The target is a bacterial N-acetyltransferase.

Target sequence: MNINPDELTVTDNTAESRYQIQVGAYVAFAAYHLNSGGDTITFTHTEVPKELEGGGVGGKLARFALDDSRARGRTVIPECPFIAAYIRRHPEYQDLVYASHTPHIQS

Starting nanobody, numbered sequentially along the chain: DVQLQESGGGLVQAGGSLRLSCAASGSTLSNLRSGWWRQAPGKEREFVARIIDAGDIKLADSVKGRFTISIDSAENTLALQMNRLKPEDTAVYYCFAFENTLYWGQGTQVTVSS

The predicted pose of the binder on its target:
């Protein structure tokens, strides 16, 4: 299946607590946990099915999830290695990271 | 594509009020996530307020009780009413709207003198 990430739609599946892209039978997703007030979003893990790899799907998930977190006024805790690495490559998202949990602080 | 244009910034004494406006074109604000972030010199950007679907409002703790956010659906404009302003509110205020991607205005300067 040829995948153009510009044509893919990311949705927020609140029932399953994940941002996702559905392509036929396959789902790529970035799972999260919200605190009780909804002010802090923790990204716990990201899964891209092998069938969807190489098409920029993971990057589109990360960008949408982080842009939506900013639009909602949320602080981000990037426990997910994929989201953490995305933030390191795209430092414009560093201002979302919860002060005590910065991806670069582990150096 | 969404285009955003801010107005209403300026110089005001502490305790005063200002009203910022953000005119939107290219999409209807009532169907979007929109709001305000601000950036003071030498500081990181700071969340101020947002409104979702013209009804679900969140304000930063630092501005609760002083700032009000609203959408004028007829004019398709986002407003930020800022009361009891403090010197700490001095910043460039940016409106934003999110529709699959994040759109920003050019910013408007608010300066609060003591």
């Amino acid at each position: 299946m040829n995948i153009n990430p510009d044509e893919l739609t990311v949705t927020d599946n609140t029932a399953e607590s994940r941002y996702q892209i559905q392509v036929g039978a396959y789902v790529a997703f970035a799972a999260y946990h919200l605190n009780s007030g909804g002010d802090t979003i923790t990204f716990t893990h990201t899964e891209v099915p092998k069938e969807l790899e190489g098409g920029g799907v993971g990057g589109k998930l990360a960008r949408f999830a982080l842009d939506d977190s900013r639009a909602r006024g949320r602080t981000v805790i990037p426990e997910c290695p994929f989201i953490a690495a995305y933030i390191r490559r795209h430092p414009e998202y560093q201002d979302l990271v919860y002060a005590s949990h910065t991806p670069h602080i582990q150096s | 594509d969404v285009q955003l244009q801010e107005s209403g910034g300026g110089l005001v004494q502490a305790g005063g009020s200002l009203r910022l406006s953000c005119a939107a074109s290219g999409s209807t604000l009532s169907n979007l996530r929109s709001g305000w972030w601000r950036q003071a010199p030498g500081k990181e950007r700071e969340f101020v307020a947002r409104i979702i679907d013209a009804g679900d409002i969140k304000l930063a703790d630092s501005v609760k009780g002083r700032f009000t956010i609203s959408i004028d659906s007829a004019e398709n404009t986002l407003a930020l009413q800022m009361n009891r302003l403090k010197p700490e509110d001095t910043a460039v205020y940016y409106c934003f709207a999110f529709e699959n991607t994040l759109y920003w205005g050019q910013g408007t300067q608010v300066t609060v003198s003591s």

All structures here are computed, and every statement about binding rests on those calculations rather than on experiment.

Round 1 applies R33K/K58R/N100V to the starting nanobody, and the combination is predicted to be strongly beneficial. In CDR1, K33 does what arginine did: it forms a salt bridge with target D68 and rests against target A71 and R72. Lysine's smaller charged group may fit more easily beside the positive R72. In CDR2, K58 had a salt bridge to target D39 and a hydrogen bond to the backbone of target G73, whereas R58 lies against D39 and bonds to the backbone of target G37. CDR3 position 100 only grazes target F64, before and after. The contacts do not reveal which change matters most. All three carry forward as the running best.

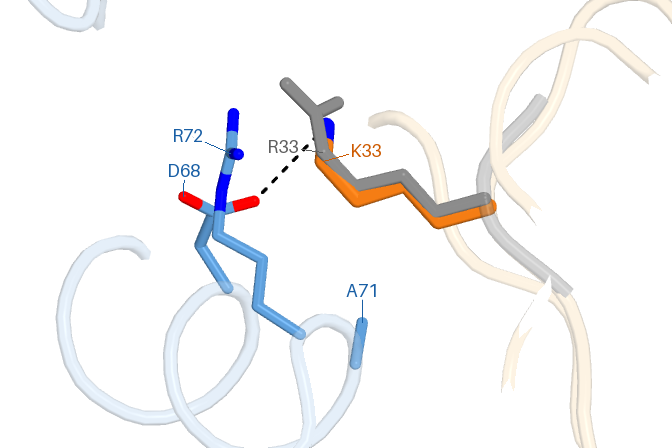
R33K beside target D68, A71 and R72, with the old side chain in gray, the new one in orange and target residues in blue. Only one of the repeated predictions is pictured each time, with dashes for its possible hydrogen bonds; the text goes by what most predictions agree on, which may be fewer bonds.

Round 2, R50V/R58G/F96Y, ranks far lower than the running best and is dropped. The variant cannot be placed reliably on the target, so only its former contacts can guide an explanation. Binder R50, in CDR2, lay against target R72 and donated a hydrogen bond to its backbone, which a valine side chain cannot do. Glycine removes the side chain that reached target G37 and D39, and tyrosine adds a hydroxyl to the CDR3 ring that met target A71.

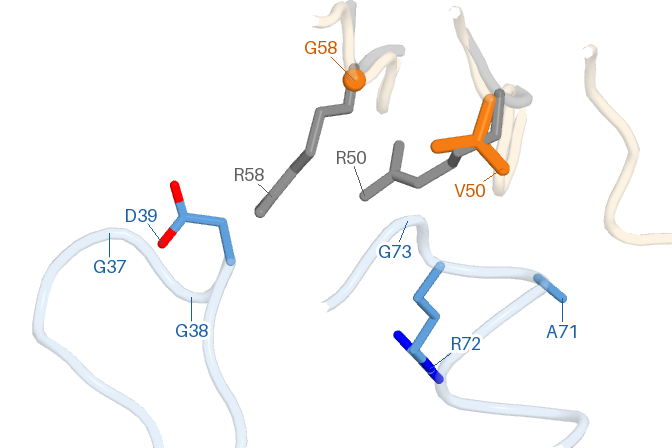
R50V and R58G overlaid on the earlier pose, near target G37, D39, R72 and G73.

Round 3 tries K33R/R58H/V100D, which is predicted to be highly deleterious and leaves no dependable binding mode. Arginine returns the larger charged group to the spot beside target R72. Histidine at 58 is shorter and mostly uncharged, probably a poor partner for target D39, while D100 brings a negative charge near target F64. The running best stays.

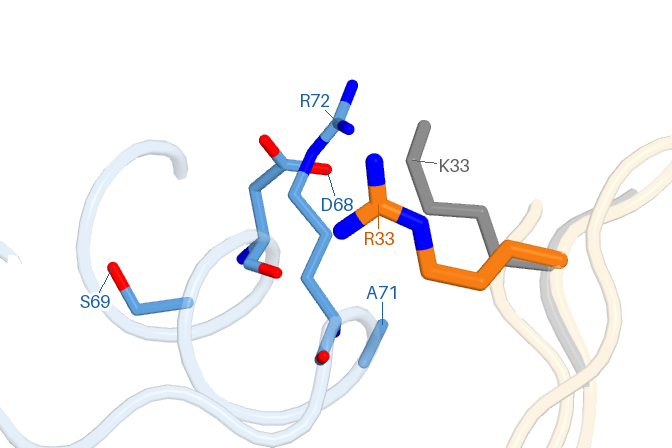
K33R on the earlier pose, with target D68, S69, A71 and R72.

In round 4, I52Q/F98A/E99K is predicted to be very harmful and is discarded. Binder F98, in CDR3, spread across target F64, D67, D68 and A71, a helical surface that alanine is too small to cover. Binder I52 and E99 only brushed target R72 and F64, respectively. Losing the ring is the likeliest cause, though the new complex is too uncertain to confirm it.

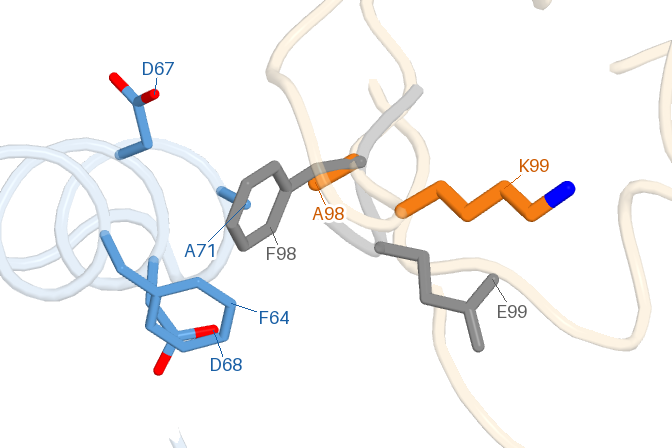
F98A and E99K superposed on the earlier pose, facing target F64, D67, D68 and A71.

Round 5, K33R/D56N/R58H, also ranks far lower, with no settled position on the target, and is not kept. Binder D56 in CDR2 had no lasting contact to lose. The other two changes recur from round 3, this time with V100 intact, which casts suspicion on altering the side chains that face target D68 and D39.

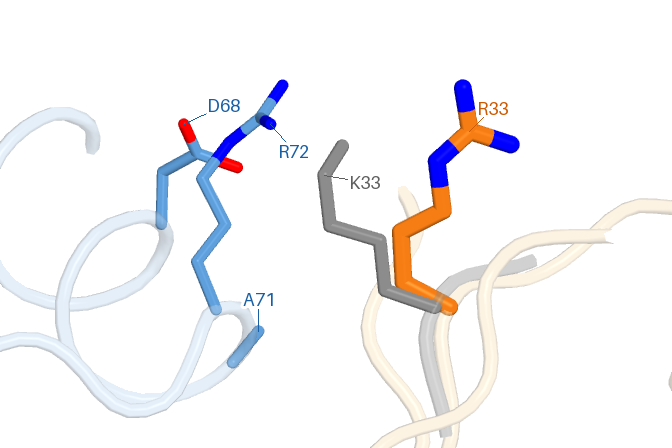
K33R placed in the earlier pose, next to target D68, A71 and R72.

Round 6 makes R50L/E99D/L102F. The set is predicted to be strongly deleterious, and the running best stands. Leucine at 50 offers nonpolar bulk but no hydrogen bond for the backbone of target R72. In CDR3, L102 sat against target D67, where a rigid ring may be awkward, and E99D shortens a side chain at the margin of the interface. Without a trustworthy model of the complex, these effects cannot be separated.

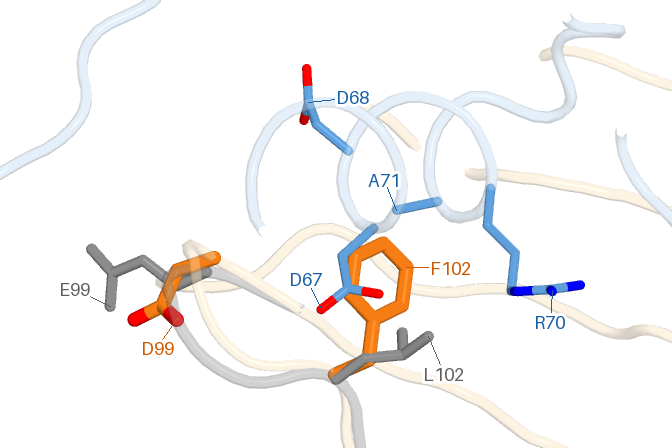
L102F and E99D laid onto the earlier pose, near target D67, D68, R70 and A71.

With K33R/G55T/R58H, round 7 ranks far lower and is set aside, its placement unresolved. Binder G55 in CDR2 made no steady contact. K33R and R58H have now fared badly with three different companions, so the pair is probably responsible. Either the fit beside target D68 and R72 or the reach toward target D39 could be at fault.

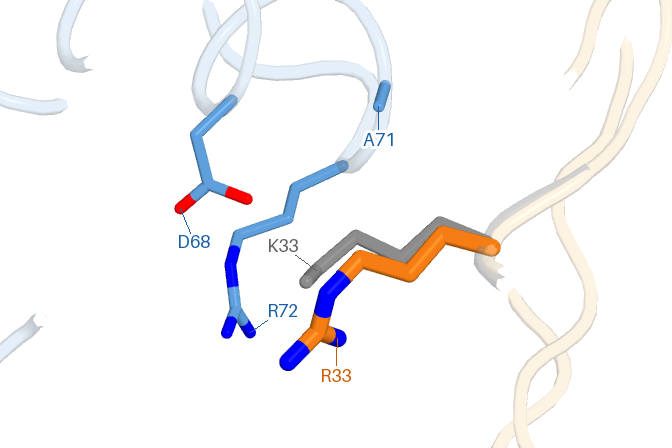
K33R shown in the earlier pose against target D68, A71 and R72.

Round 8 introduces R50Y/F96I/F98H, predicted to be very harmful, so nothing carries forward. No reliable arrangement emerges. Both binder phenylalanines touched target A71, and F98 also covered the neighboring stretch of helix. Branched isoleucine and smaller, polar histidine probably reproduce that nonpolar surface poorly. Tyrosine at 50 can donate a hydrogen bond, but may not aim it at the backbone of target R72 as arginine did.

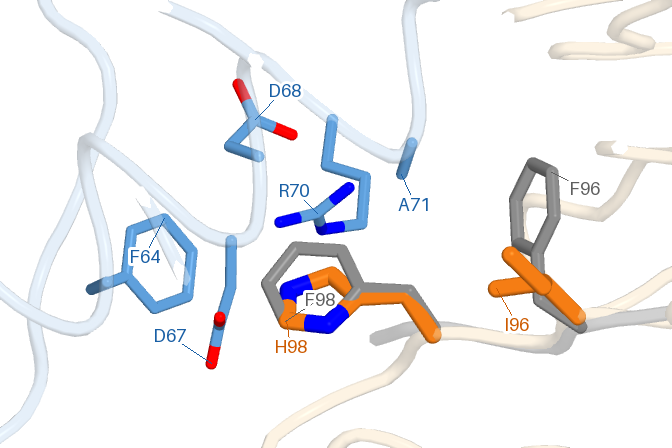
F98H and F96I overlaid on the earlier pose, with target F64, D67, D68, R70 and A71.

For round 9, R50E/F96W/L102R, the prediction is again highly deleterious, and the variant is dropped with its binding mode undefined. Glutamate at 50 might seem a good match for target R72, but the existing hydrogen bond goes to that residue's backbone and needs a donor, which a carboxylate lacks. Likewise, arginine at 102 could in principle pair with target D67, yet no such benefit shows. Tryptophan may also crowd target A71.

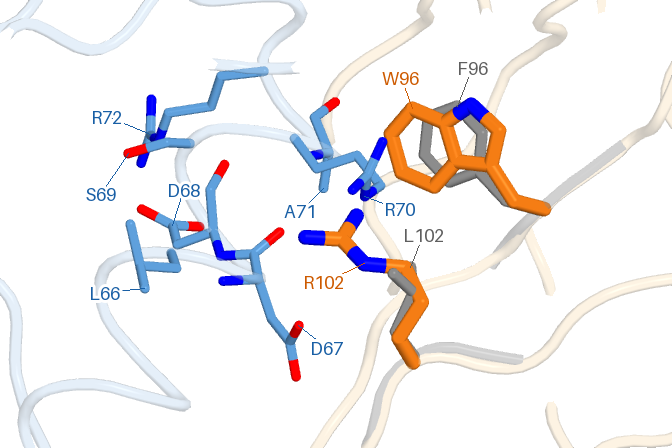
L102R and F96W on the earlier pose, alongside target residues L66 through R72.

Round 10, R50L/I52V/F96W, ranks far below the running best and is not retained. The nanobody again lacks a dependable placement. I52V trims a side chain that scarcely reached target R72, so the more plausible causes are the missing hydrogen-bond donor at binder position 50 and the larger ring facing target A71.

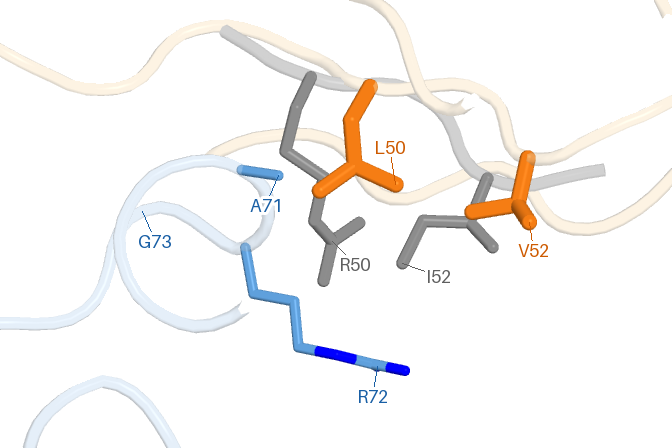
R50L and I52V near target A71, R72 and G73.

Round 11 combines R50D/R58Y/F96H and is predicted to be severely harmful, leaving the running best in place. The changes remove both CDR2 arginines, which bonded to the backbone of target R72 and G37, and put a polar ring where phenylalanine met target A71. Short, acidic aspartate seems especially unsuited to replace binder R50, but the complex is too poorly defined to apportion the loss.

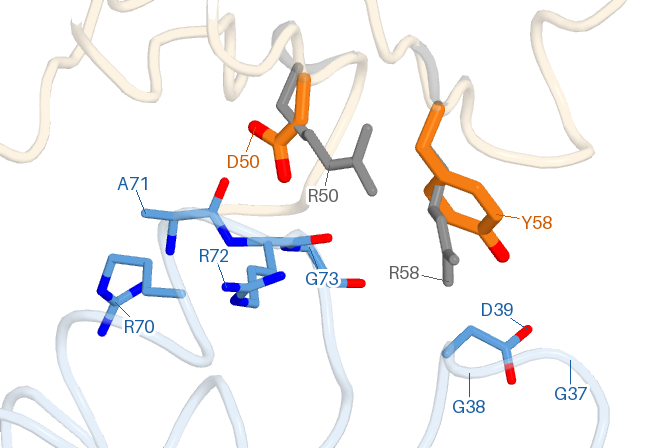
R50D and R58Y superposed on the earlier pose, with target G37 to D39 and R70 to G73.

In round 12, K33A/G55S/E99R ranks far lower and is discarded. Alanine can neither form the salt bridge to target D68 nor supply lysine's long stem against target A71 and R72. Binder G55 and E99 had little or no contact, which makes K33A the main suspect. Relief from the like charge of R72 does not appear to compensate, although no credible new structure is available to inspect.

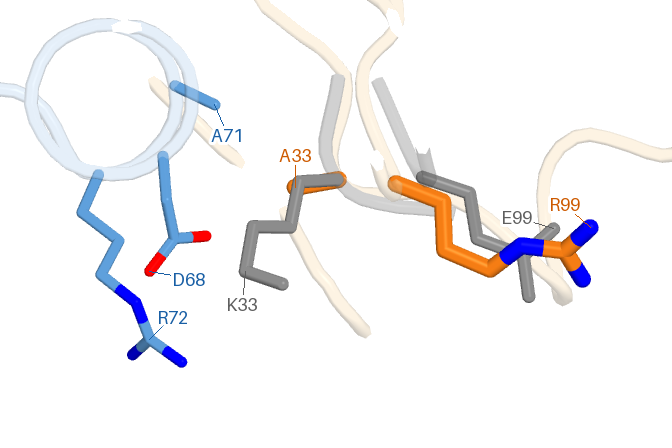
K33A and E99R in the earlier pose, with target D68, A71 and R72.

Round 13 tests K33R/F96Y/L102F, which is predicted to be strongly deleterious despite its conservative chemistry. Each replacement is bulkier than a residue already touching the target helix: binder K33 at D68, A71 and R72, binder F96 at A71, and binder L102 at D67. Crowding is a reasonable guess for why the nanobody finds no clear position. The running best is unchanged.

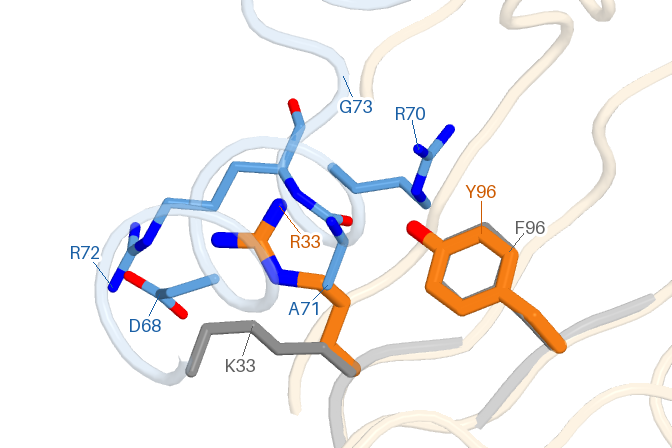
K33R and F96Y laid onto the earlier pose, beside target D68 and R70 to G73.

Round 14, S34T/R58K/V100N, is predicted to be beneficial and becomes the running best. Binder K58 gives up arginine's bond to target G37 and regains the salt bridge with target D39 and the hydrogen bond to the backbone of target G73, a plausible source of the gain. Binder N100 skims target R63 as well as F64. CDR1 position 34 has no steady contact as serine or threonine, so any effect there is presumably indirect. Since two of round 1's changes are now undone, R33K looks like the main contributor to that earlier gain, though S34T prevents a clean comparison.

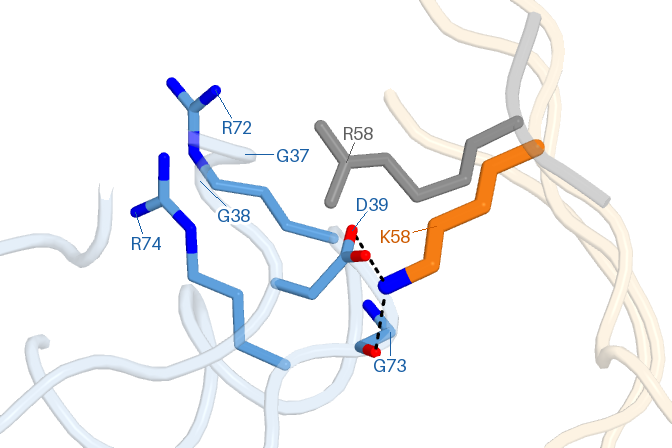
R58K among target G37, G38, D39, R72, G73 and R74.

Round 15 applies K33R/R50W/F96L to this new running best and ranks far lower, so it is dropped. The changes disturb the binder residues gathered around target A71 and R72. Tryptophan is unlikely to reproduce R50's backbone hydrogen bond, leucine lacks F96's flat ring, and arginine enlarges the partner of target D68. The new contacts cannot be modelled with confidence.

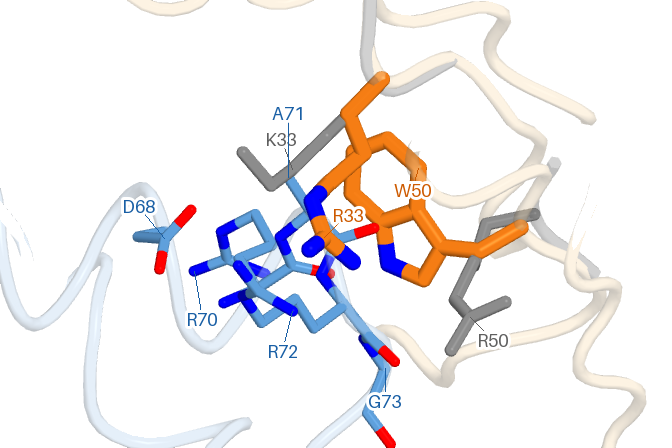
K33R and R50W overlaid on the earlier pose, near target D68 and R70 to G73.

Round 16 makes T28S/G55T/I57T, which is predicted to be neutral. None of these CDR1 and CDR2 positions engages the target steadily, before or after, consistent with their tolerance of change. The result also suggests that G55T was not the problem in round 7. With no clear gain, the running best stays.

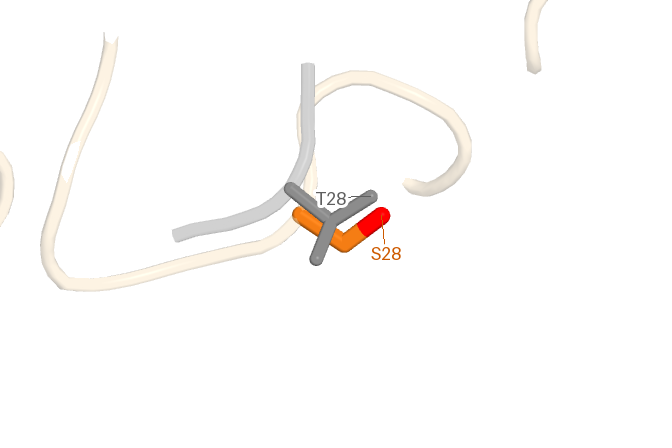
T28S, with no target residue close enough to be drawn.

Round 17, R50W/K58T/L102N, is predicted to be very harmful and is not kept. Threonine is short and uncharged, so it cannot maintain binder K58's salt bridge to target D39. Tryptophan again displaces the arginine that bonded to the backbone of target R72, and asparagine puts a polar group where leucine rested on target D67. Any of these could account for the lack of a well-defined complex.

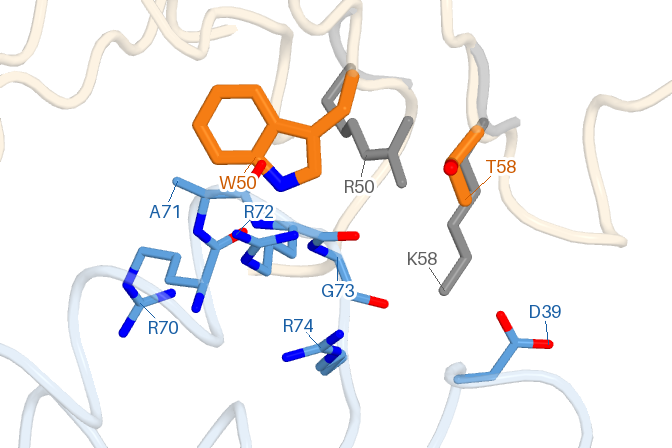
R50W and K58T on the earlier pose, with target D39 and R70 to R74.

The overall best is the design from round 14. It differs from the start only by R33K/S34T, ranks far higher, and has a confidently predicted interface.

Final nanobody: DVQLQESGGGLVQAGGSLRLSCAASGSTLSNLKTGWWRQAPGKEREFVARIIDAGDIKLADSVKGRFTISIDSAENTLALQMNRLKPEDTAVYYCFAFENTLYWGQGTQVTVSS

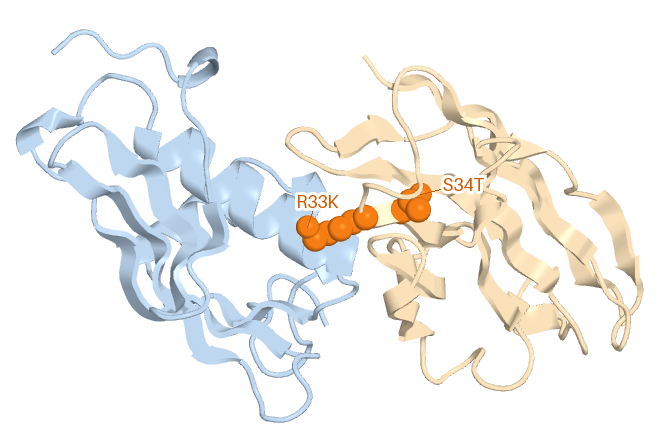
The whole final complex, with the target in pale blue, the binder in pale orange and side chains that differ from the start as orange spheres.

The predictions favor a binder that covers the target helix from F64 to R72 and reaches the loop residues G73 and D39. Long, positive side chains supply the key polar contacts: lysine at binder position 33 for target D68, arginine at 50 for the backbone of target R72, and lysine at 58 for target D39 and the backbone of G73. Arginine at 58 is also compatible with a good ranking. In CDR3, the favored side chains are nonpolar, with F96 on target A71, F98 across target F64, D67, D68 and A71, and L102 on target D67.

The nanobody framework completes the interface, though it is never varied here. Its W37 hydrogen-bonds to the backbone of target R70 and contacts target R70 and L96, its W104 also meets R70, its F47 lies on target G73, and its E44 and R45 lie against target D95.

Because changes always come in groups, the preference at any single position is an inference. Still, the predictions argue against replacing binder R50, returning to arginine or cutting back to alanine at 33, giving up the long basic side chain at 58, or altering the size or polarity of F96, F98 and L102. Binder positions 28, 55 and 57, which make no steady contact, appear to leave room for variation.